# Fitting a nanobody to a mixed surface on an AbrB-family protein

This site on an AbrB/MazE/SpoVT family DNA-binding domain-containing protein from Bacillales mixes hydrophobic side chains, acidic groups and loop backbone. A nanobody has to cover the first without stranding the polar groups away from water and hydrogen-bond partners. All structures and outcomes here were computed, with a prediction model's score standing in for binding experiments.

Target: MNNEMIKSKIIKVSAQRHLVIPKEFYDMLNIGEEVTIELHEGHLVIKPVVKVDEAFAENLLEELVAAGLSGEELLAKFKEVKQMVLNGERPSF

Starting nanobody: QVKLQESGGGLVQPGGSLRLSCASSVPLSVFMAMGWYRQAPGKQRELVAGINFLDATKYADSVKGRFTISRDDAKNTVFLQMNSLTTEDTAVYYCNARSWRRRGNSEYWGQGTQVTVSS

Co-folded model of the target and the binder:
């Protein structure tokens, strides 16, 4: 995993612990209506949520078949991509 | 939020070439798949070419061998190279992108660019 910082901004945290994700970061990550917040030693990590539901499965299978995958290779790649997405990672484009 | 902007359309003679561009306001890694659709007057919108996160491409039968979809990740842009154009290729061409599934909108369209093939 590449841990290098791309951009940073100082943002205000309210007395009620509200903060505003900068619009640029929100757009770059294509954050929808939900994020995860992970507690790590010394910092928080905020990641977009990708829904892994029936529609996700159908869409992913269509794209893997379009790439020529079948049989065991298709299953292995589907599991790999699903796990990457669940970990908050984006498969390569 | 996500914005797709097409460019490169215009008027061209039969047999000519055009290259369409679709610039994304966000990195292409946001998308599972991108592509080009077209709609001619009086016809339904149809898929022309697609490219996905694994670089798999697909083409409508009517454009195979003449059109090529490609991308430039550094420029957040997808291209459609159109060669050997005929009057049947006259249409408004739309860029389309589908993000990884999430709550909220996951499909995005550009405003379209006109391609007119006429002698």
């Amino acid at each position: 995993m590449n841990n290098e910082m791309i951009k940073s901004k100082i943002i205000k945290v309210s007395a009620q612990r509200h903060l505003v994700i900068p619009k640029e970061f929100y757009d770059m990550l294509n954050i929808g209506e939900e994020v995860t917040i992970e507690l790590h030693e010394g910092h928080l990590v905020i990641k977009p949520v990708v829904k892994v539901d029936e529609a996700f499965a159908e869409n992913l299978l269509e794209e893997l078949v379009a790439a020529g995958l079948s049989g065991e290779e298709l299953l292995a790649k589907f599991k790999e991509v699903k796990q990457m997405v669940l970990n908050g990672e984006r498969p390569s484009f | 939020q996500v914005k797709l902007q097409e460019s490169g359309g215009g008027l061209v003679q039969p047999g000519g070439s055009l290259r369409l561009s679709c610039a994304s306001s966000v990195p292409l890694s946001v998308f599972m798949a991108m592509g080009w659709y077209r709609q001619a007057p009086g016809k339904q919108r149809e898929l022309v070419a697609g490219i996905n996160f694994l670089d798999a491409t697909k083409y409508a039968d009517s454009v195979k061998g003449r059109f090529t979809i490609s991308r430039d990740d550094a420029k957040n842009t997808v291209f459609l190279q159109m060669n050997s154009l005929t009057t049947e290729d006259t249409a408004v061409y739309y860029c389309n992108a589908r993000s990884w599934r999430r709550r909220g909108n996951s499909e995005y369209w550009g405003q379209g660019t006109q391609v007119t093939v006429s002698s």

Numbering is sequential along each chain, not by an antibody scheme. Substituted residues belong to the nanobody, and the residues they contact belong to the target.

## The target's helices and neighboring loops

F53->S replaced a CDR2 ring that lay against target L60, V81 and P91. The mutant was far inferior to the starting design by the score. It had no reliable pose, probably because a small, polar serine cannot cover that hydrophobic patch.

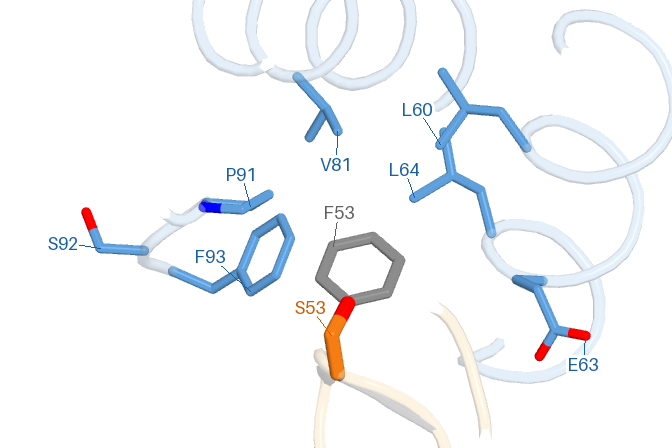
F53->S near target L60, V81 and P91, with the old side chain gray, the new one orange and target residues blue. Throughout, dashed lines are the polar contacts of just the one model drawn; the discussion ignores those that don't recur across predictions.

S99->L + R102->L changed CDR3, where S99 grazed target N30 and R102 hydrogen-bonded to it and touched G32. The pair scored as inferior. L102 moved to target A55 and F56, while nanobody R101 lost its bonds to K51 and D53. The new packing apparently did not repay the lost polar contacts.

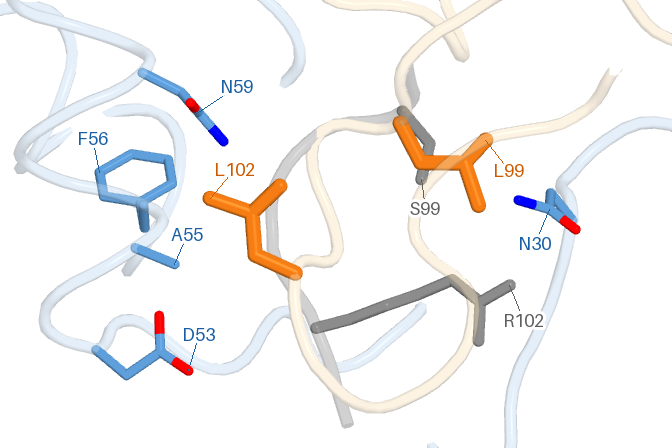
S99->L + R102->L near target N30, A55 and F56, with the old binder laid onto the new pose.

N52->V removed a CDR2 amide that hydrogen-bonded to both the side chain and backbone of target E63. By the score, it was greatly inferior. No dependable pose emerged, likely because valine can make neither bond.

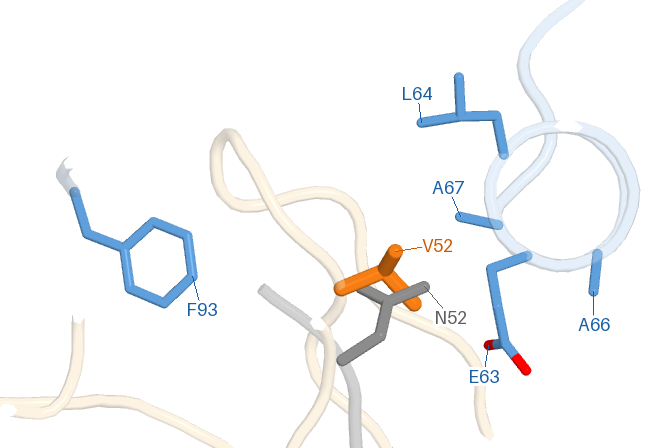
N52->V beside target E63, A66 and A67.

R98->E reversed a CDR3 charge that formed a salt bridge with target E63. This mutant was inferior. E98 only brushed N59, and nanobody R101 again lost its bonds to K51 and D53. An acid is probably unwelcome near this acidic stretch.

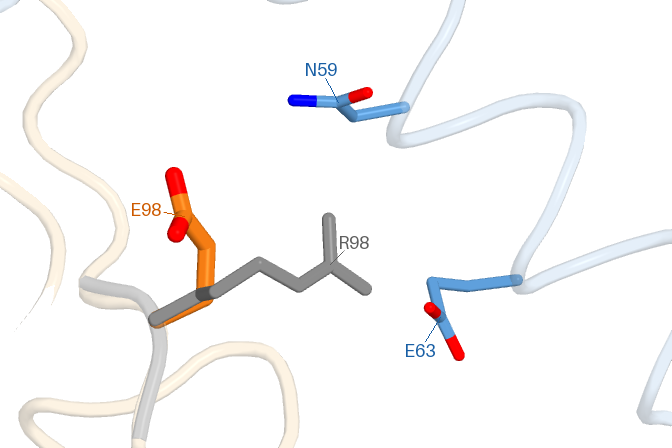
R98->E near target N59 and E63.

In I51->K + Y108->F, the isoleucine had skimmed target F93 and the tyrosine had hydrogen-bonded to N30. The score placed the mutant below the starting design. The lysine remained marginal, and F108 made no lasting contact. The missing hydroxyl may have mattered, as may a charge at a normally inward-facing position.

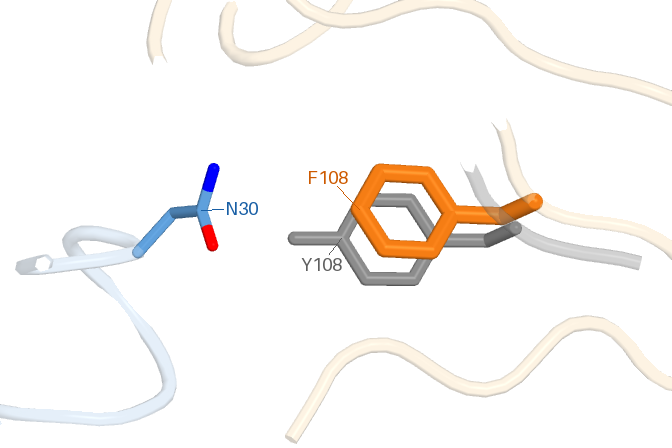
Y108->F near target N30.

N52->Y + R98->E altered two partners of target E63, its hydrogen-bonding amide and its salt-bridging arginine. The result was far inferior, with no trustworthy pose. R98->E alone had been milder, suggesting that the bulky tyrosine added to the damage.

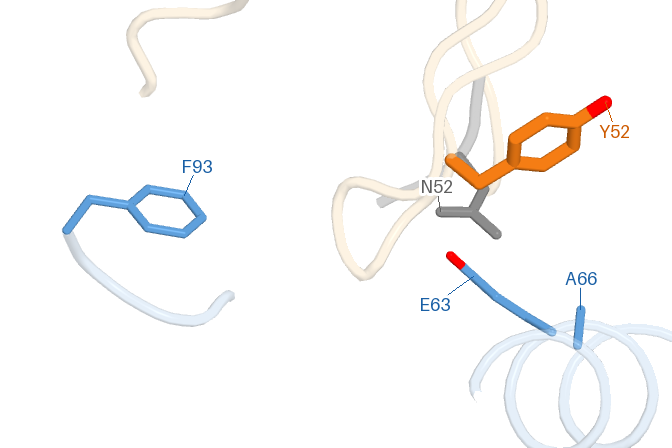
N52->Y near target E63, A66 and F93.

## The loops around target F93 and N30

S29->E + F31->K put charges into CDR1, where both old residues lightly touched target F93 and the serine also grazed R90. The mutant proved much inferior and could not be placed confidently. Such faint contacts do not explain the loss; F31 may have supported the loop's shape.

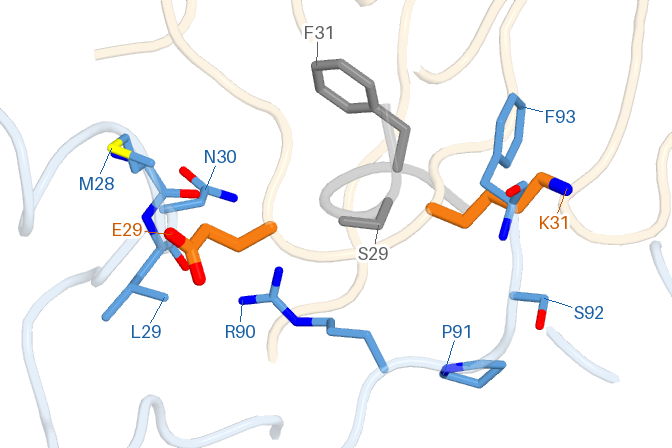
S29->E + F31->K near target R90 and F93, with the mutant laid onto the earlier design's pose.

N52->T + R103->S exchanged the amide bonded to target E63 and an arginine salt-bridged to E33 and E34. Its score was far inferior, and its pose uncertain. Threonine is polar, but may lack the reach to reproduce asparagine's bonds.

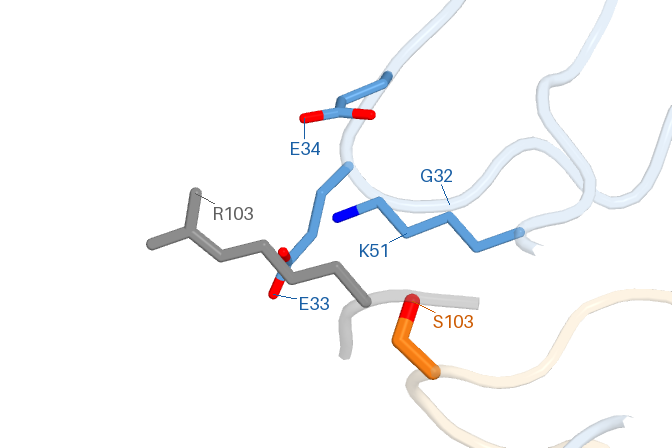
R103->S near target G32, E33 and E34.

V30->L + N52->M lengthened a valine resting on target N30 and again replaced the amide at E63. This too was inferior by a wide margin. No convincing pose formed, consistent with methionine's poor hydrogen bonding, though leucine's share is unknown.

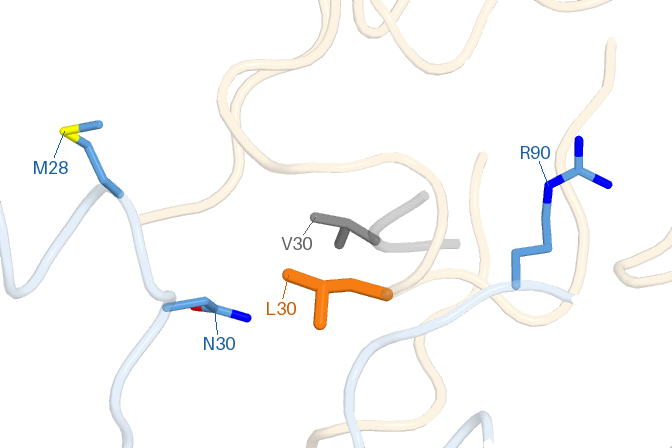
V30->L near target M28, N30 and R90.

## CDR3 and its CDR1 and CDR2 neighbors

R102->N + R103->N replaced the arginines contacting target N30 and G32, and E33 and E34, respectively. The mutant was superior by the score and became the best design so far. N102 formed a backbone-to-backbone hydrogen bond with target K51, while N103 bonded to N30's backbone and side chain. Nanobody R101 left K51 for L29, and R98 gave up E63. The loop seems to have found a better hydrogen-bonding arrangement, making those salt bridges dispensable.

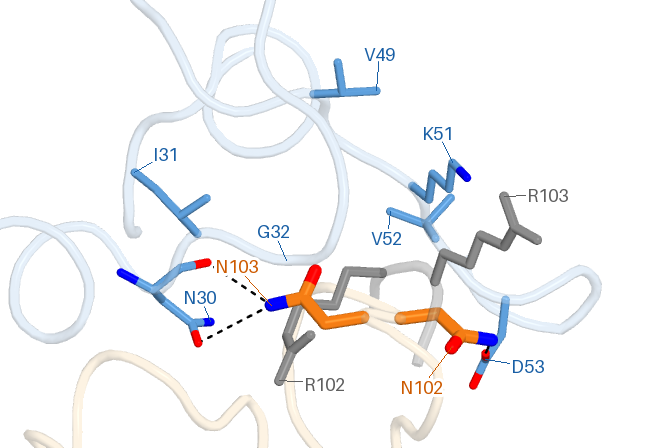
R102->N + R103->N among target N30, G32, K51 and D53.

On this new background, N52->Y + W100->K removed the bonds to target E63 and an indole lying against F56, L60, V81, V85 and P91. The pair was far inferior, without a credible pose. Lysine suits that hydrophobic surface poorly, but tyrosine at 52 had already accompanied a similar loss.

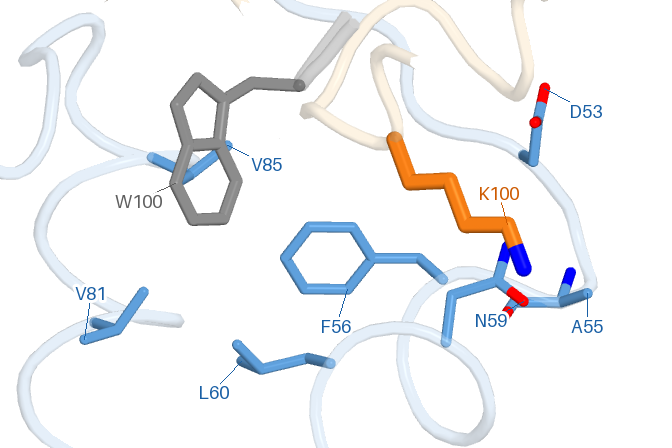
W100->K near target F56, L60, V81 and V85, with the mutant laid onto the earlier design's pose.

N52->R + R98->V changed the amide at target E63 and an arginine now paired with D53 and touching N59. The score was again much inferior, and the pose unresolved. Arginine complements glutamate's charge but may be too long for this spot.

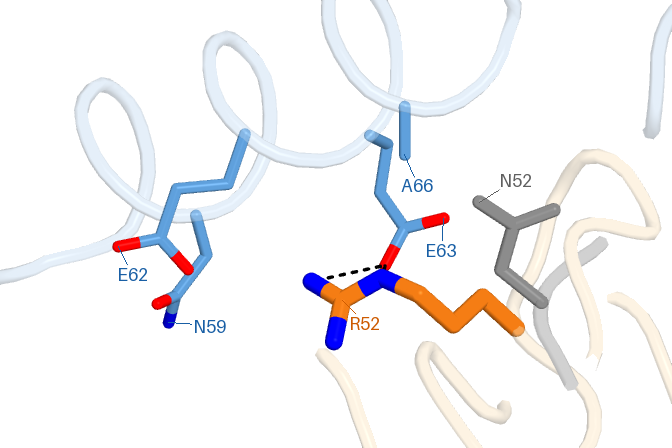
N52->R near target N59, E62 and E63.

V30->F + N103->Y brought rings to two residues at target N30, one resting on it and one hydrogen-bonding to it. This mutant fell far below the best design so far. F30 reached R90 and Y103 shifted to target K51, while nanobody S29 lost its bond to R90 and W100 left F56. The added bulk probably displaced useful contacts.

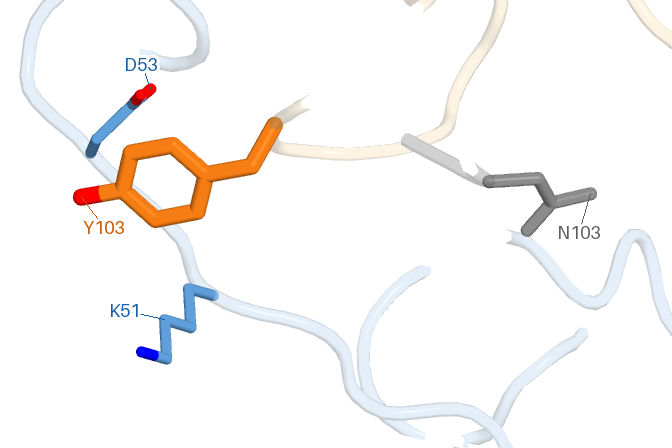
N103->Y near target K51 and D53, with the old binder laid onto the new pose.

In R101->W + N103->R, the old arginine had touched target V50 and bonded to the backbone of L29, N30 and G88, while the asparagine had bonded to N30. The combination was superior and was carried forward. W101 lay against V50, V85 and G88 through R90, hydrogen-bonding to V85's backbone. R103 bonded to the backbone of L29, N30 and V49. The two plausibly divided the work, with the indole covering surface and the arginine serving backbone carbonyls.

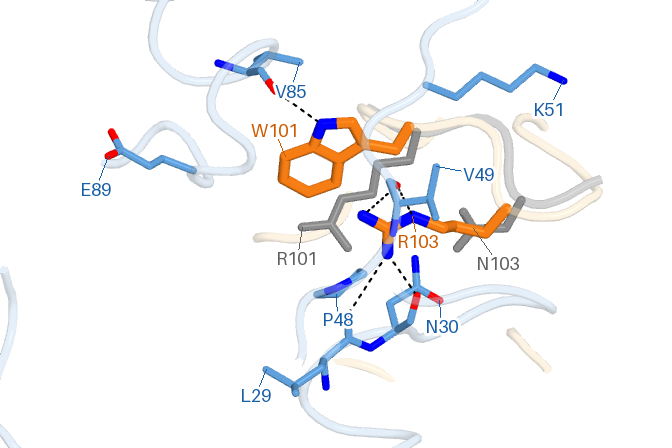
R101->W + N103->R among target L29, N30, V49, V85 and E89.

N52->S + R103->S shortened the partners of target E63 and of the L29, N30 and V49 backbone. By the score, the mutant was inferior. It kept a pose, with S52 touching E63 without hydrogen bonds, S103 bonding only to N30, and nanobody K58 gaining a salt bridge to E63. Both serines were probably too short to maintain the network.

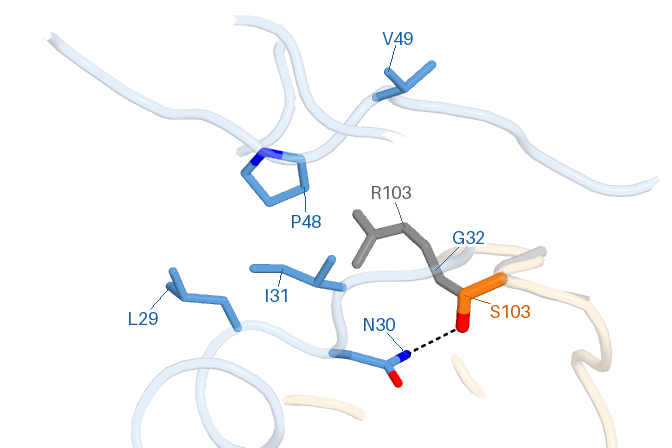
R103->S near target L29, N30 and V49.

S29->N + W101->R replaced a serine hydrogen-bonded to target R90 and the indole spanning V50, V85 and G88 through R90. It scored as inferior. The pose shifted, leaving R101 against G32 and N29 touching R90 without the bond. Losing the indole's broad contact is a likely, though unisolated, cause.

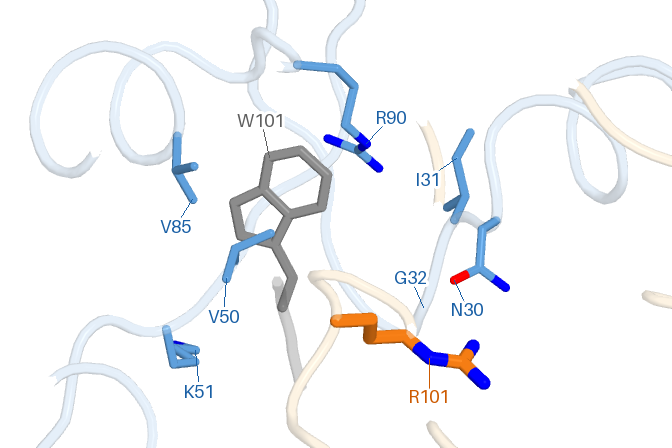
W101->R near target G32, V50, V85 and R90.

## The CDR1 and CDR2 edges

S29->N + A56->P changed the serine bonded to target R90 and a CDR2 alanine resting on A67. The mutant was far inferior. Both contacts survived, although nanobody L54 left F93 and R103 lost L29 and P48. The local contacts explain little; proline may have strained CDR2.

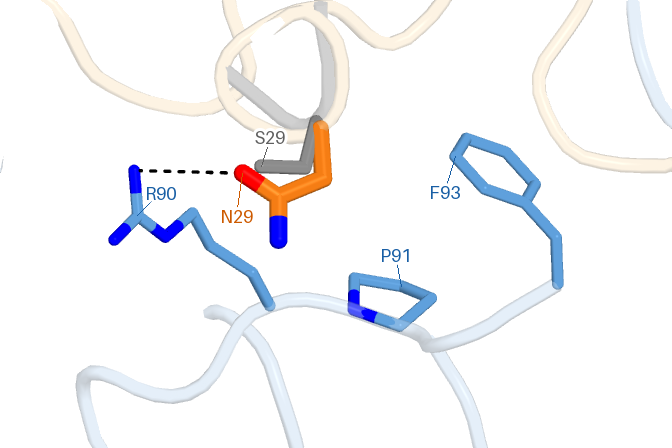
S29->N near target R90, P91 and F93.

V26->T altered a CDR1 valine that by now only skimmed target D27 and N30. The score was superior, and the substitution was kept. T26 hydrogen-bonded to D27's backbone, and the backbone of nanobody Q1 gained a bond to target Y26. Threonine likely helped by adding a hydroxyl within nearly the same shape.

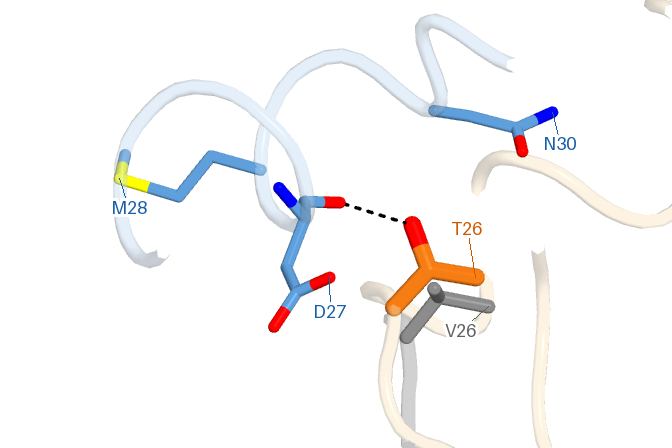
V26->T near target D27, M28 and N30.

## What the target wants

The overall best design carried V26->T + R101->W + R102->N, with position 103 back at arginine. It was far superior to the start by the score, with a confidently predicted interface.

Final nanobody: QVKLQESGGGLVQPGGSLRLSCASSTPLSVFMAMGWYRQAPGKQRELVAGINFLDATKYADSVKGRFTISRDDAKNTVFLQMNSLTTEDTAVYYCNARSWWNRGNSEYWGQGTQVTVSS

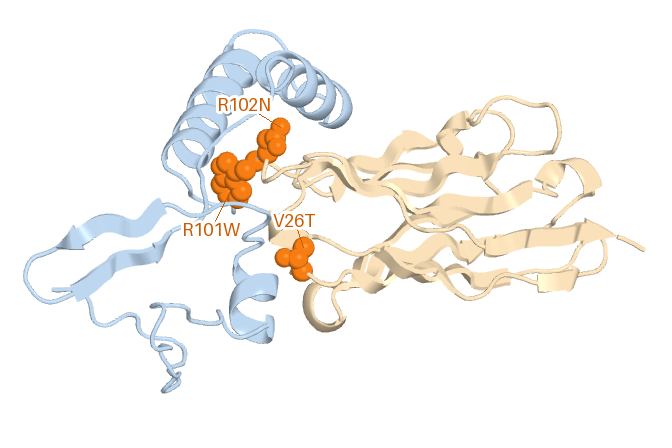
The final complex, with the target pale blue, the nanobody pale orange and side chains that differ from the start as orange spheres.

The predictions favor aromatic coverage of the target's hydrophobic surface: nanobody F53 over L60, L64, V81, P91 and F93, W100 over V81, V85 and P91, and W101 between V50 and the loop following V85. They also favor precisely placed hydrogen bonds, from nanobody N52 to E63, N102 to K51 and D53, R103 to the backbone of L29, N30 and V49, and T26 to D27's backbone.

Single substitutions support F53, N52 and T26 most directly, while the preferences at 100 through 103 rest on paired changes. The modelled results argue against shrinking F53, replacing N52 or putting an acid at 98. More tentatively, they discourage charges at 29 and 31, rings at 30 and 103, and proline at 56.